Engineer: The target is an SCP2 domain-containing protein from a Candidatus Lokiarchaeota archaeon: MVVELNMKENEKQNLYETFNAVIESIIKEKKGMKKYETLLNDFDARINMGLQISEDYYFWLNLVGKDGEFELSRGRLDECDLEIKAAPEDLMYFSNGENSVLHMVLKKNQFGDRKLRFSKGTTGYNLGLLLKLPKILVLD

The starting nanobody, numbered sequentially along its chain, is: QVQLQESGGGLVQPGGSLRLSCAASGSTSSINMYGWYRQPPGKQREWVATIFGDTLPFYADSVKGRFAISRDNAKNTVYLQMNDLKPEDTAVYYCNAFAGPRKSWGQGTQVTVSS

A model of the two together, with the target as the first chain:
């Protein structure tokens, strides 16, 4: 069924706005904390975020951080430093602190994939970025 | 502040149905996502369903096809329609809501599925 394979535009926009509001709130809170000041100001990366909607379909967002500014946009960048994939609810509960990193990388989602998956970006592997990203995206 | 109150739990026989409600009050205009969790006897709380906005639902494998989450924004209420209930669905059911990144929990409603 074609309808089963497609996200409607209002669903896409709603999902984007939800994640944008959450990420902006987390970053704003952490900008007020001294321990995150250097991490946030020195963060310079482009992250593709594939939100898994079905076994075969991902809704793509990208997060770009530079000079202490962060912008979440719809779409998958052709060039990126890291790519992550997760079902939307799993990523949200991860960002809220409900699911641990260990839970996310070991447990499977409703589609049979690990809840959180990383892959290198077009610029290669960046272990430092892989370690930094949870500190930026997860509430204390 | 958002406050959540679940209702609609009870005792039901296997194969039966229940509809849970979760009424939100307080600063409800900032709620962007609702979820349902459950805690079976002697087990950890587990995720059941989530709805983003008012039209995009997701479900745990164990309930997919049997449960349906929905939202009525005019009433600030989220629902969980539970069909074809099984003994393993016995749990205290909790709703939660995200207002921005912060989550609020309800106090729970008991669902017991027993022959």

Analyst: All structures and binding outcomes here come from computation, not measurement.

Engineer: What does p.Tyr59Arg + p.Arg102Gly do to the binder?

Analyst: It gives a large predicted loss. In the baseline, CDR2's Tyr59 grazes target Gln110, while CDR3's Arg102 forms a salt bridge with target Glu29 and rests against Leu139. The variant has no reliable modelled placement, and neither edit can be blamed alone.

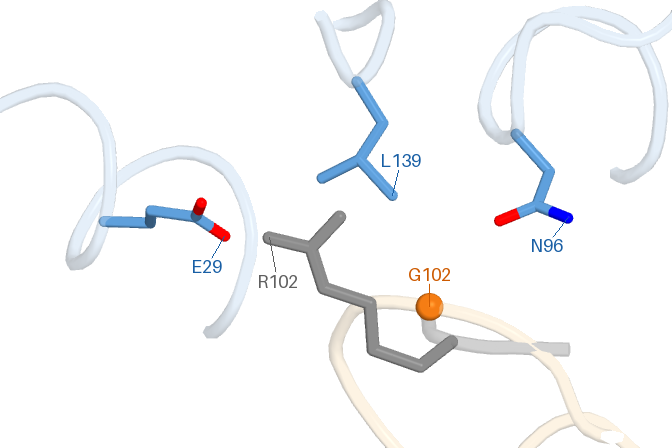
The p.Arg102Gly edit, old side chain gray and new orange, with target Glu29, Asn96 and Leu139 in blue. These views use one predicted model apiece and draw its polar contacts as dashes; the discussion ignores those that don't recur across predictions.

Engineer: And p.Asp54Asn, in CDR2?

Analyst: It is a better predicted binder and becomes the baseline. Either residue only brushes target Asn14, and binder Phe52 loses contact with target Met92, so contacts don't explain the gain. Removing a negative charge may help.

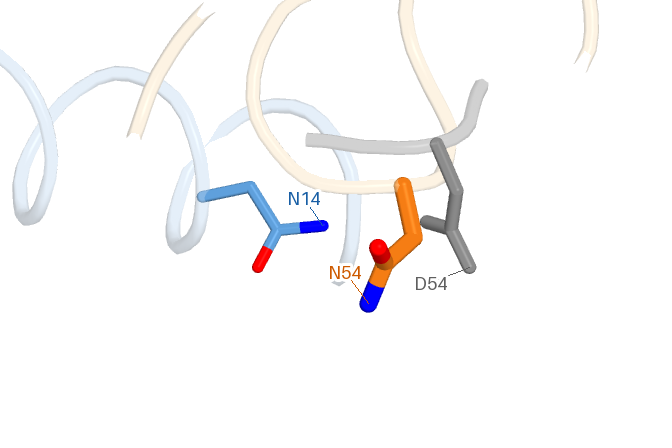
The p.Asp54Asn edit beside target Asn14.

Engineer: What about p.Phe52Tyr + p.Pro101Ala?

Analyst: A predicted gain, and both are kept. In CDR2, Tyr52 retains target Leu15, Thr18 and Pro88, gives up Phe19, and hydrogen-bonds to the Glu89 backbone, which phenylalanine's side chain cannot do. In CDR3, Pro101 lies against target Ser25 and Leu139; Ala101 meets Ile26 and Leu139, and its backbone hydrogen-bonds to Ser25. Either edit could be responsible.

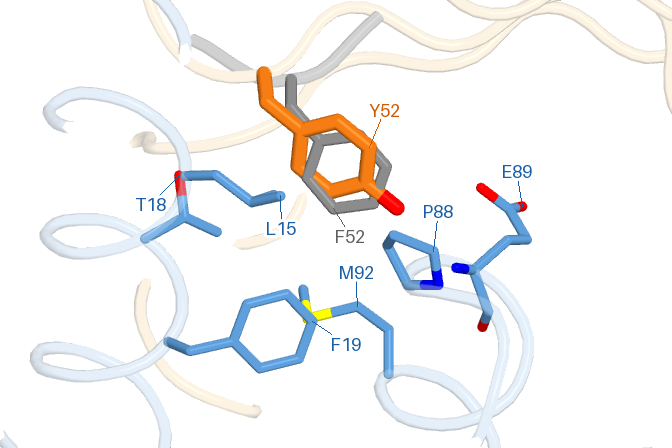
The p.Phe52Tyr edit among target Leu15, Thr18, Pro88 and Glu89.

Engineer: How does p.Leu56Val fare?

Analyst: It is a poorer predicted binder. CDR2's Leu56 spans target Met7, Glu11 and Leu15, whereas valine reaches only Glu11. It is probably too short to cover the two hydrophobic residues.

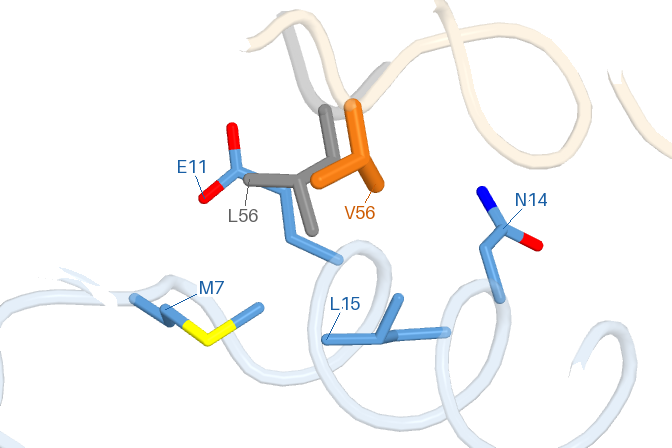
The p.Leu56Val edit with target Met7, Glu11 and Leu15.

Engineer: And p.Lys103His, in CDR3?

Analyst: Much less likely to bind, by the model. Lysine lies against target Tyr93 and forms a salt bridge with target Glu98. The shorter, mostly neutral histidine instead touches and hydrogen-bonds to target Asn96. Binder Ala101 also loses its bond to target Ser25, so the cost may extend along the loop.

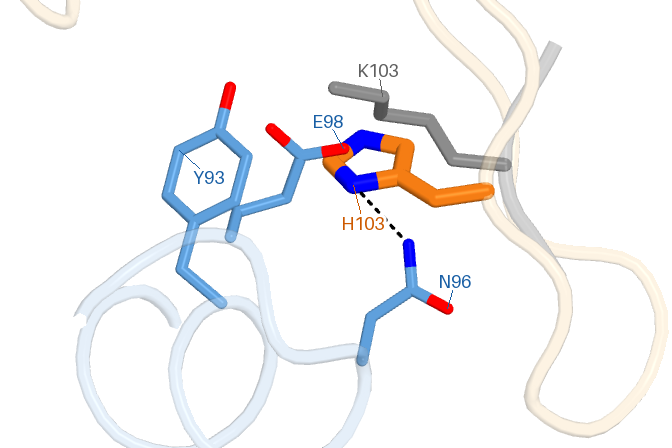
The p.Lys103His edit near target Tyr93, Asn96 and Glu98.

Engineer: What happens with p.Gly53Ser, in CDR2?

Analyst: A large predicted loss. Glycine hardly meets target Asn14 and Thr18. Serine settles against Asn14, but over in CDR3, Ala101 loses its bond to target Ser25 and Lys103 leaves target Tyr93.

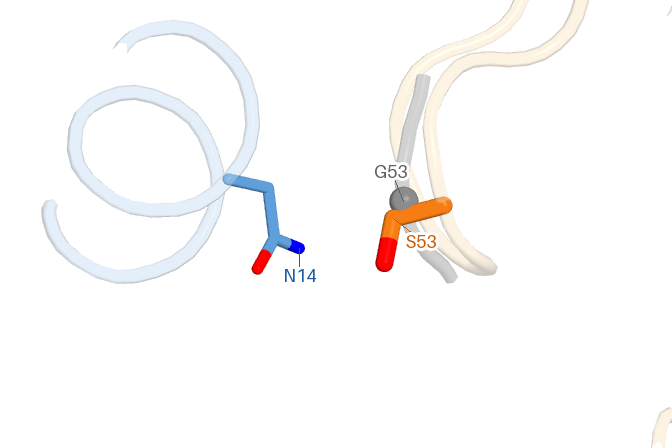
The p.Gly53Ser edit beside target Asn14.

Engineer: And p.Gly53Ala?

Analyst: Also a much poorer predicted binder, with the same new contact on target Asn14 and the same CDR3 losses. That suggests serine's hydroxyl is not the cause.

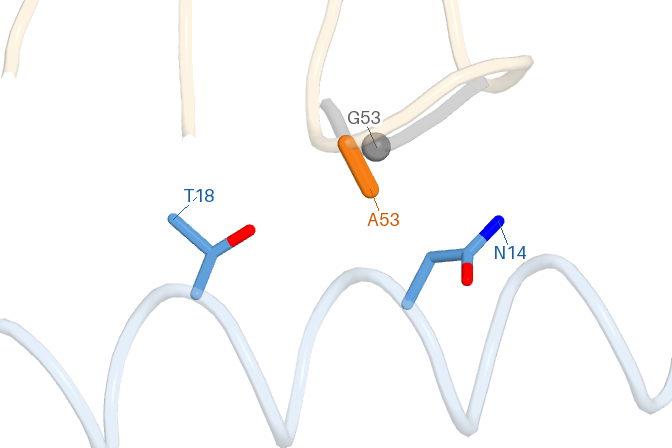
The p.Gly53Ala edit with target Asn14 and Thr18.

Engineer: What about p.Gly53Gln?

Analyst: A predicted loss, though a smaller one. Glutamine leans on target Asn14 and hydrogen-bonds to Thr18, which may partly compensate. Since the larger residue costs less, bulk alone is an unlikely explanation; the loop may need glycine's backbone freedom.

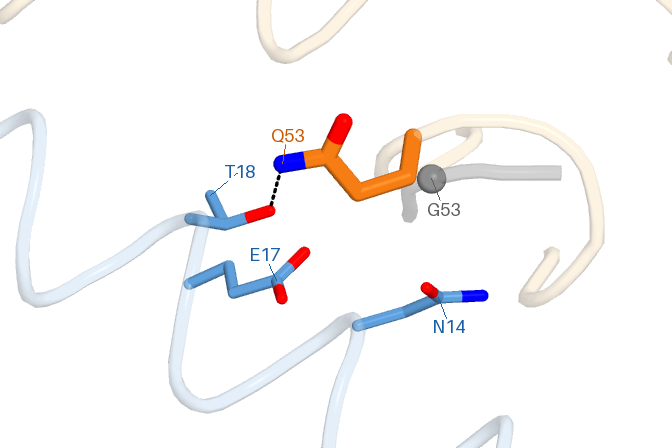
The p.Gly53Gln edit near target Asn14, Glu17 and Thr18.

Engineer: How does p.Phe98Val do, in CDR3?

Analyst: The model makes it much less likely to bind. Phenylalanine covers target Met92, Tyr93 and Asn96, while valine merely skims Val22 and Asn96. Hydrogen bonds also vanish from binder Tyr37 and Asn96 to target Tyr93, and from binder Thr55 to target Asn14, although binder Ala101 gains packing against target Ser25. The ring plausibly seats the wider interface.

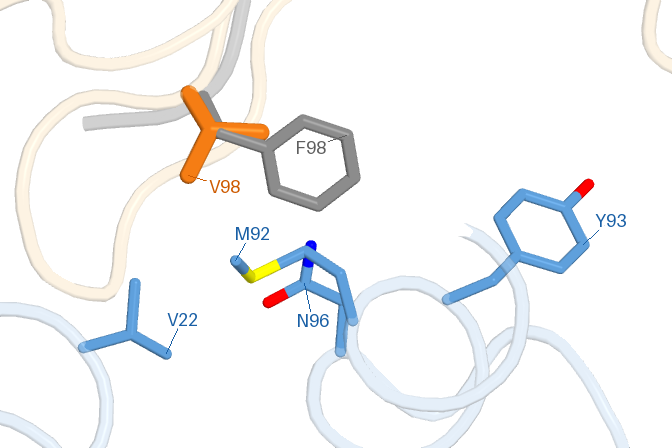
The p.Phe98Val edit with target Val22, Met92, Tyr93 and Asn96.

Engineer: And p.Tyr52Trp?

Analyst: A large predicted loss. Tryptophan adds packing against target Phe19, Glu89 and Met92 but forfeits the bond to Glu89's backbone, and binder Ala101 loses its bond to target Ser25. A broader ring apparently does not mean a better fit.

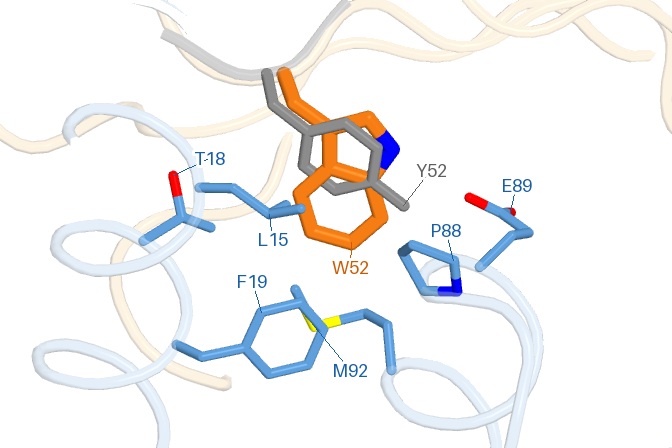
The p.Tyr52Trp edit among target Leu15, Phe19, Glu89 and Met92.

Engineer: What does p.Arg102Ile do?

Analyst: It makes a much poorer predicted binder. The salt bridge to target Glu29 disappears, and isoleucine scarcely reaches Leu139. Arginine probably suits this spot by combining a long nonpolar stem with a charged tip.

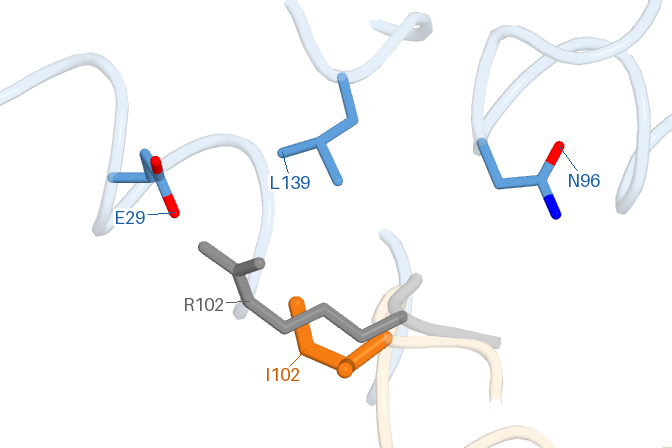
The p.Arg102Ile edit near target Glu29 and Leu139.

Engineer: And p.Thr55Asn, in CDR2?

Analyst: Predicted binding is essentially unchanged, so the baseline keeps threonine. Both small polar residues hydrogen-bond to target Asn14, which may explain the tie.

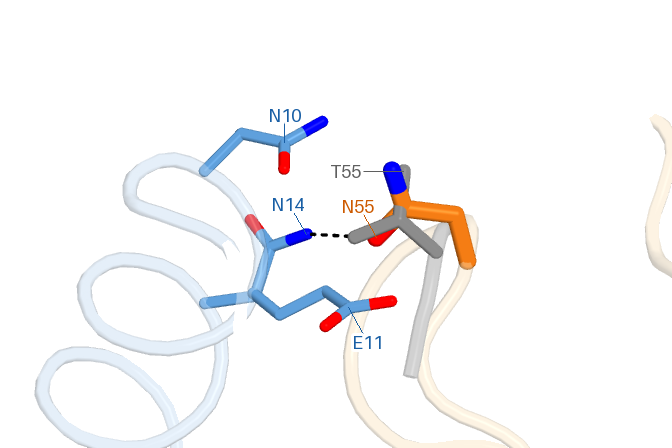
The p.Thr55Asn edit with target Asn10, Glu11 and Asn14.

Engineer: What about p.Phe58Leu, in the same loop?

Analyst: More likely to bind, by the model, and carried forward. Phenylalanine contacts target Ile53; leucine contacts Ile53 and Pro88. The backbones of binder Tyr59 and Asp61 gain hydrogen bonds to target Gln110, with Asp61 also resting against it. The smaller side chain may let this stretch sit closer.

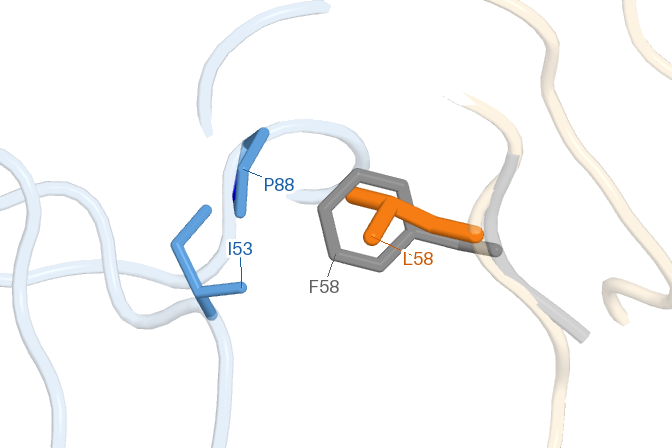
The p.Phe58Leu edit beside target Ile53 and Pro88.

Engineer: How does p.Gly53Leu + p.Lys103Val fare?

Analyst: It is a predicted loss. Leu53 presses on target Asn14, while Val103 gives up lysine's packing on target Tyr93 and Asn96 and its salt bridge with Glu98. Binder Leu58 and Asp61 also lose packing on target Ile53 and Gln110, respectively. The trial cannot separate the two edits.

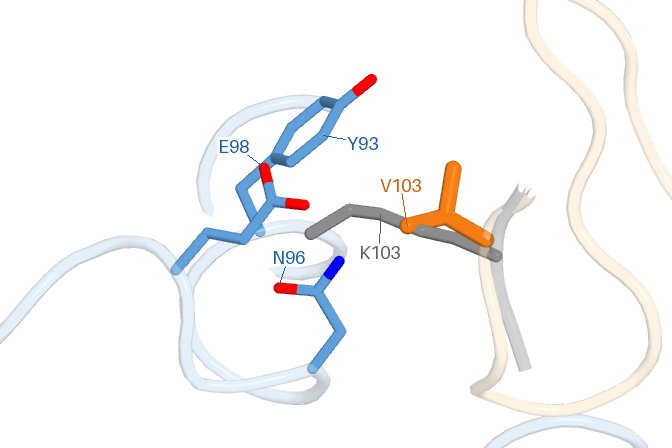
The p.Lys103Val edit near target Tyr93, Asn96 and Glu98.

Engineer: And p.Phe98Trp + p.Lys103Pro?

Analyst: A better predicted binder, and the new baseline. Trp98 covers target Met92, Tyr93 and Asn96, as phenylalanine does. Pro103 drops lysine's contacts, only brushing target Asn96 and Glu98, and binder Ala101 loses its bond to target Ser25. The contacts don't explain the gain; a larger ring or a stiffer loop might.

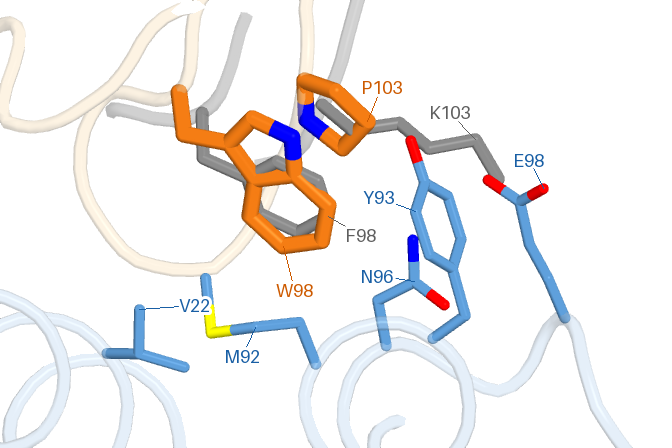
The p.Phe98Trp + p.Lys103Pro edits with target Met92, Tyr93, Asn96 and Glu98.

Engineer: What happens with p.Tyr52Phe + p.Leu58Ser?

Analyst: A large predicted loss. Phe52 lacks the bond to target Glu89's backbone, and Ser58 trades packing on target Ile53 and Pro88 for hydrogen bonds to Glu89 and Gln110. Binder Met33, Thr55 and Leu56 lose target Thr18, Asn10 and Met7, respectively. New framework contacts, Arg45 pairing with target Glu98 and Trp47 touching target Gln110, apparently cannot compensate.

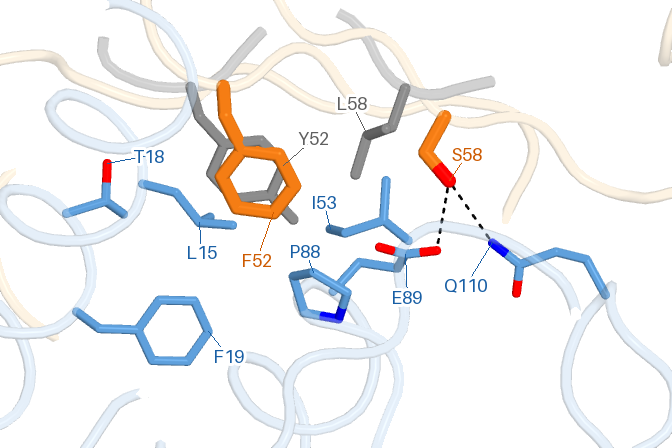
The p.Tyr52Phe + p.Leu58Ser edits with target Ile53, Pro88, Glu89 and Gln110.

Engineer: And p.Tyr52Phe + p.Arg102Tyr?

Analyst: Less likely to bind, by the model. Phe52 again loses the bond to target Glu89. Tyr102 keeps target Leu139 but replaces the Glu29 salt bridge with a hydrogen bond. Binder Ala101 regains its bond to target Ser25, while binder Leu58 leaves target Ile53. Either edit could carry the cost.

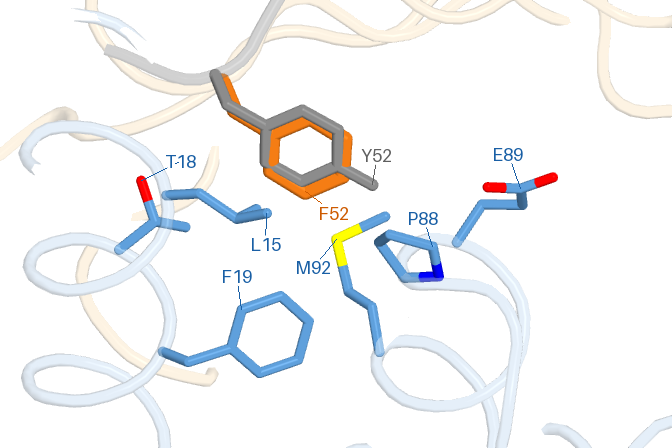
The p.Tyr52Phe edit among target Leu15, Thr18, Pro88 and Glu89.

Engineer: What about p.Met33Tyr + p.Asn54Gln?

Analyst: It is a poorer predicted binder. In CDR1, Tyr33 meets target Thr18 and Met92 as methionine does, and Gln54, like asparagine, just grazes target Asn14. Binder Asn32 loses its backbone hydrogen bond to target Thr18, a possible cause that cannot be assigned to one edit.

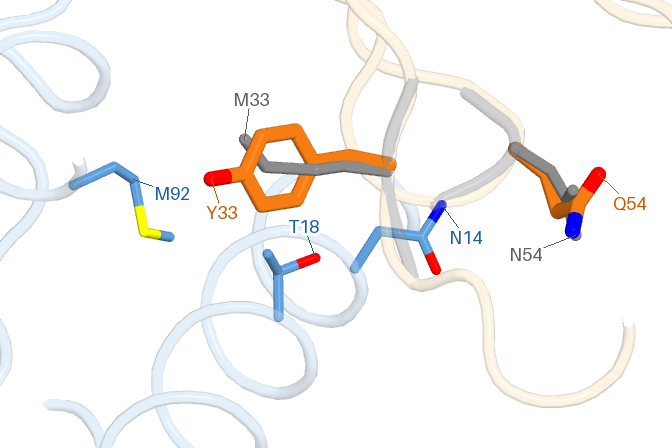
The p.Met33Tyr + p.Asn54Gln edits near target Asn14, Thr18 and Met92.

Engineer: Which design is best overall?

Analyst: The one carrying p.Phe52Tyr + p.Asp54Asn + p.Phe58Leu + p.Phe98Trp + p.Pro101Ala + p.Lys103Pro. It is a much better predicted binder than the start, with a confidently modelled interface: QVQLQESGGGLVQPGGSLRLSCAASGSTSSINMYGWYRQPPGKQREWVATIYGNTLPLYADSVKGRFAISRDNAKNTVYLQMNDLKPEDTAVYYCNAWAGARPSWGQGTQVTVSS

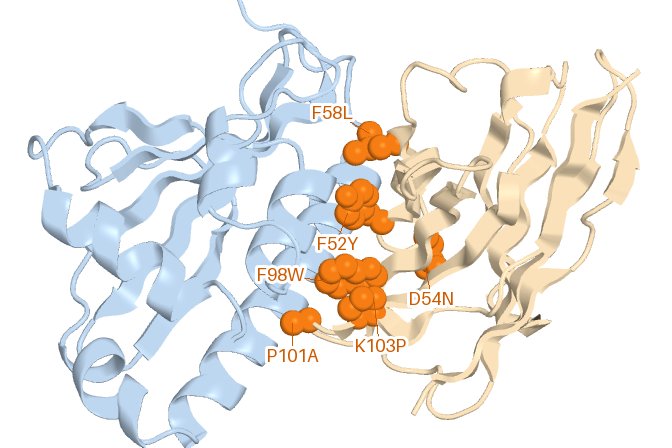
The final complex, target pale blue and binder pale orange, with side chains that differ from the start as orange spheres.

Engineer: What does this target want from a binder?

Analyst: In CDR3, the predictions favor a large aromatic at 98 over target Met92, Tyr93 and Asn96, and arginine at 102 to reach target Glu29 and Leu139. Binder Ala101 and Pro103 are accommodated, though neither is tested alone, and the salt bridge to target Glu98 is dispensable in that setting. Binder Tyr37, Asn96 and Trp105 surround target Tyr93, while CDR1's Asn32 and Met33 hold target Thr18.

In CDR2, they favor tyrosine at 52 to bond with target Glu89's backbone, glycine at 53, asparagine over aspartate at 54, and a small hydrogen-bonding residue at 55. Leucine suits both 56, against target Met7 and Leu15, and 58, against target Ile53 and Pro88.

They argue against the side chains tried at 53, tryptophan at 52, histidine at 103, and short branched residues at 56, 98 or 102. An added local contact often accompanies a predicted loss when contacts elsewhere give way.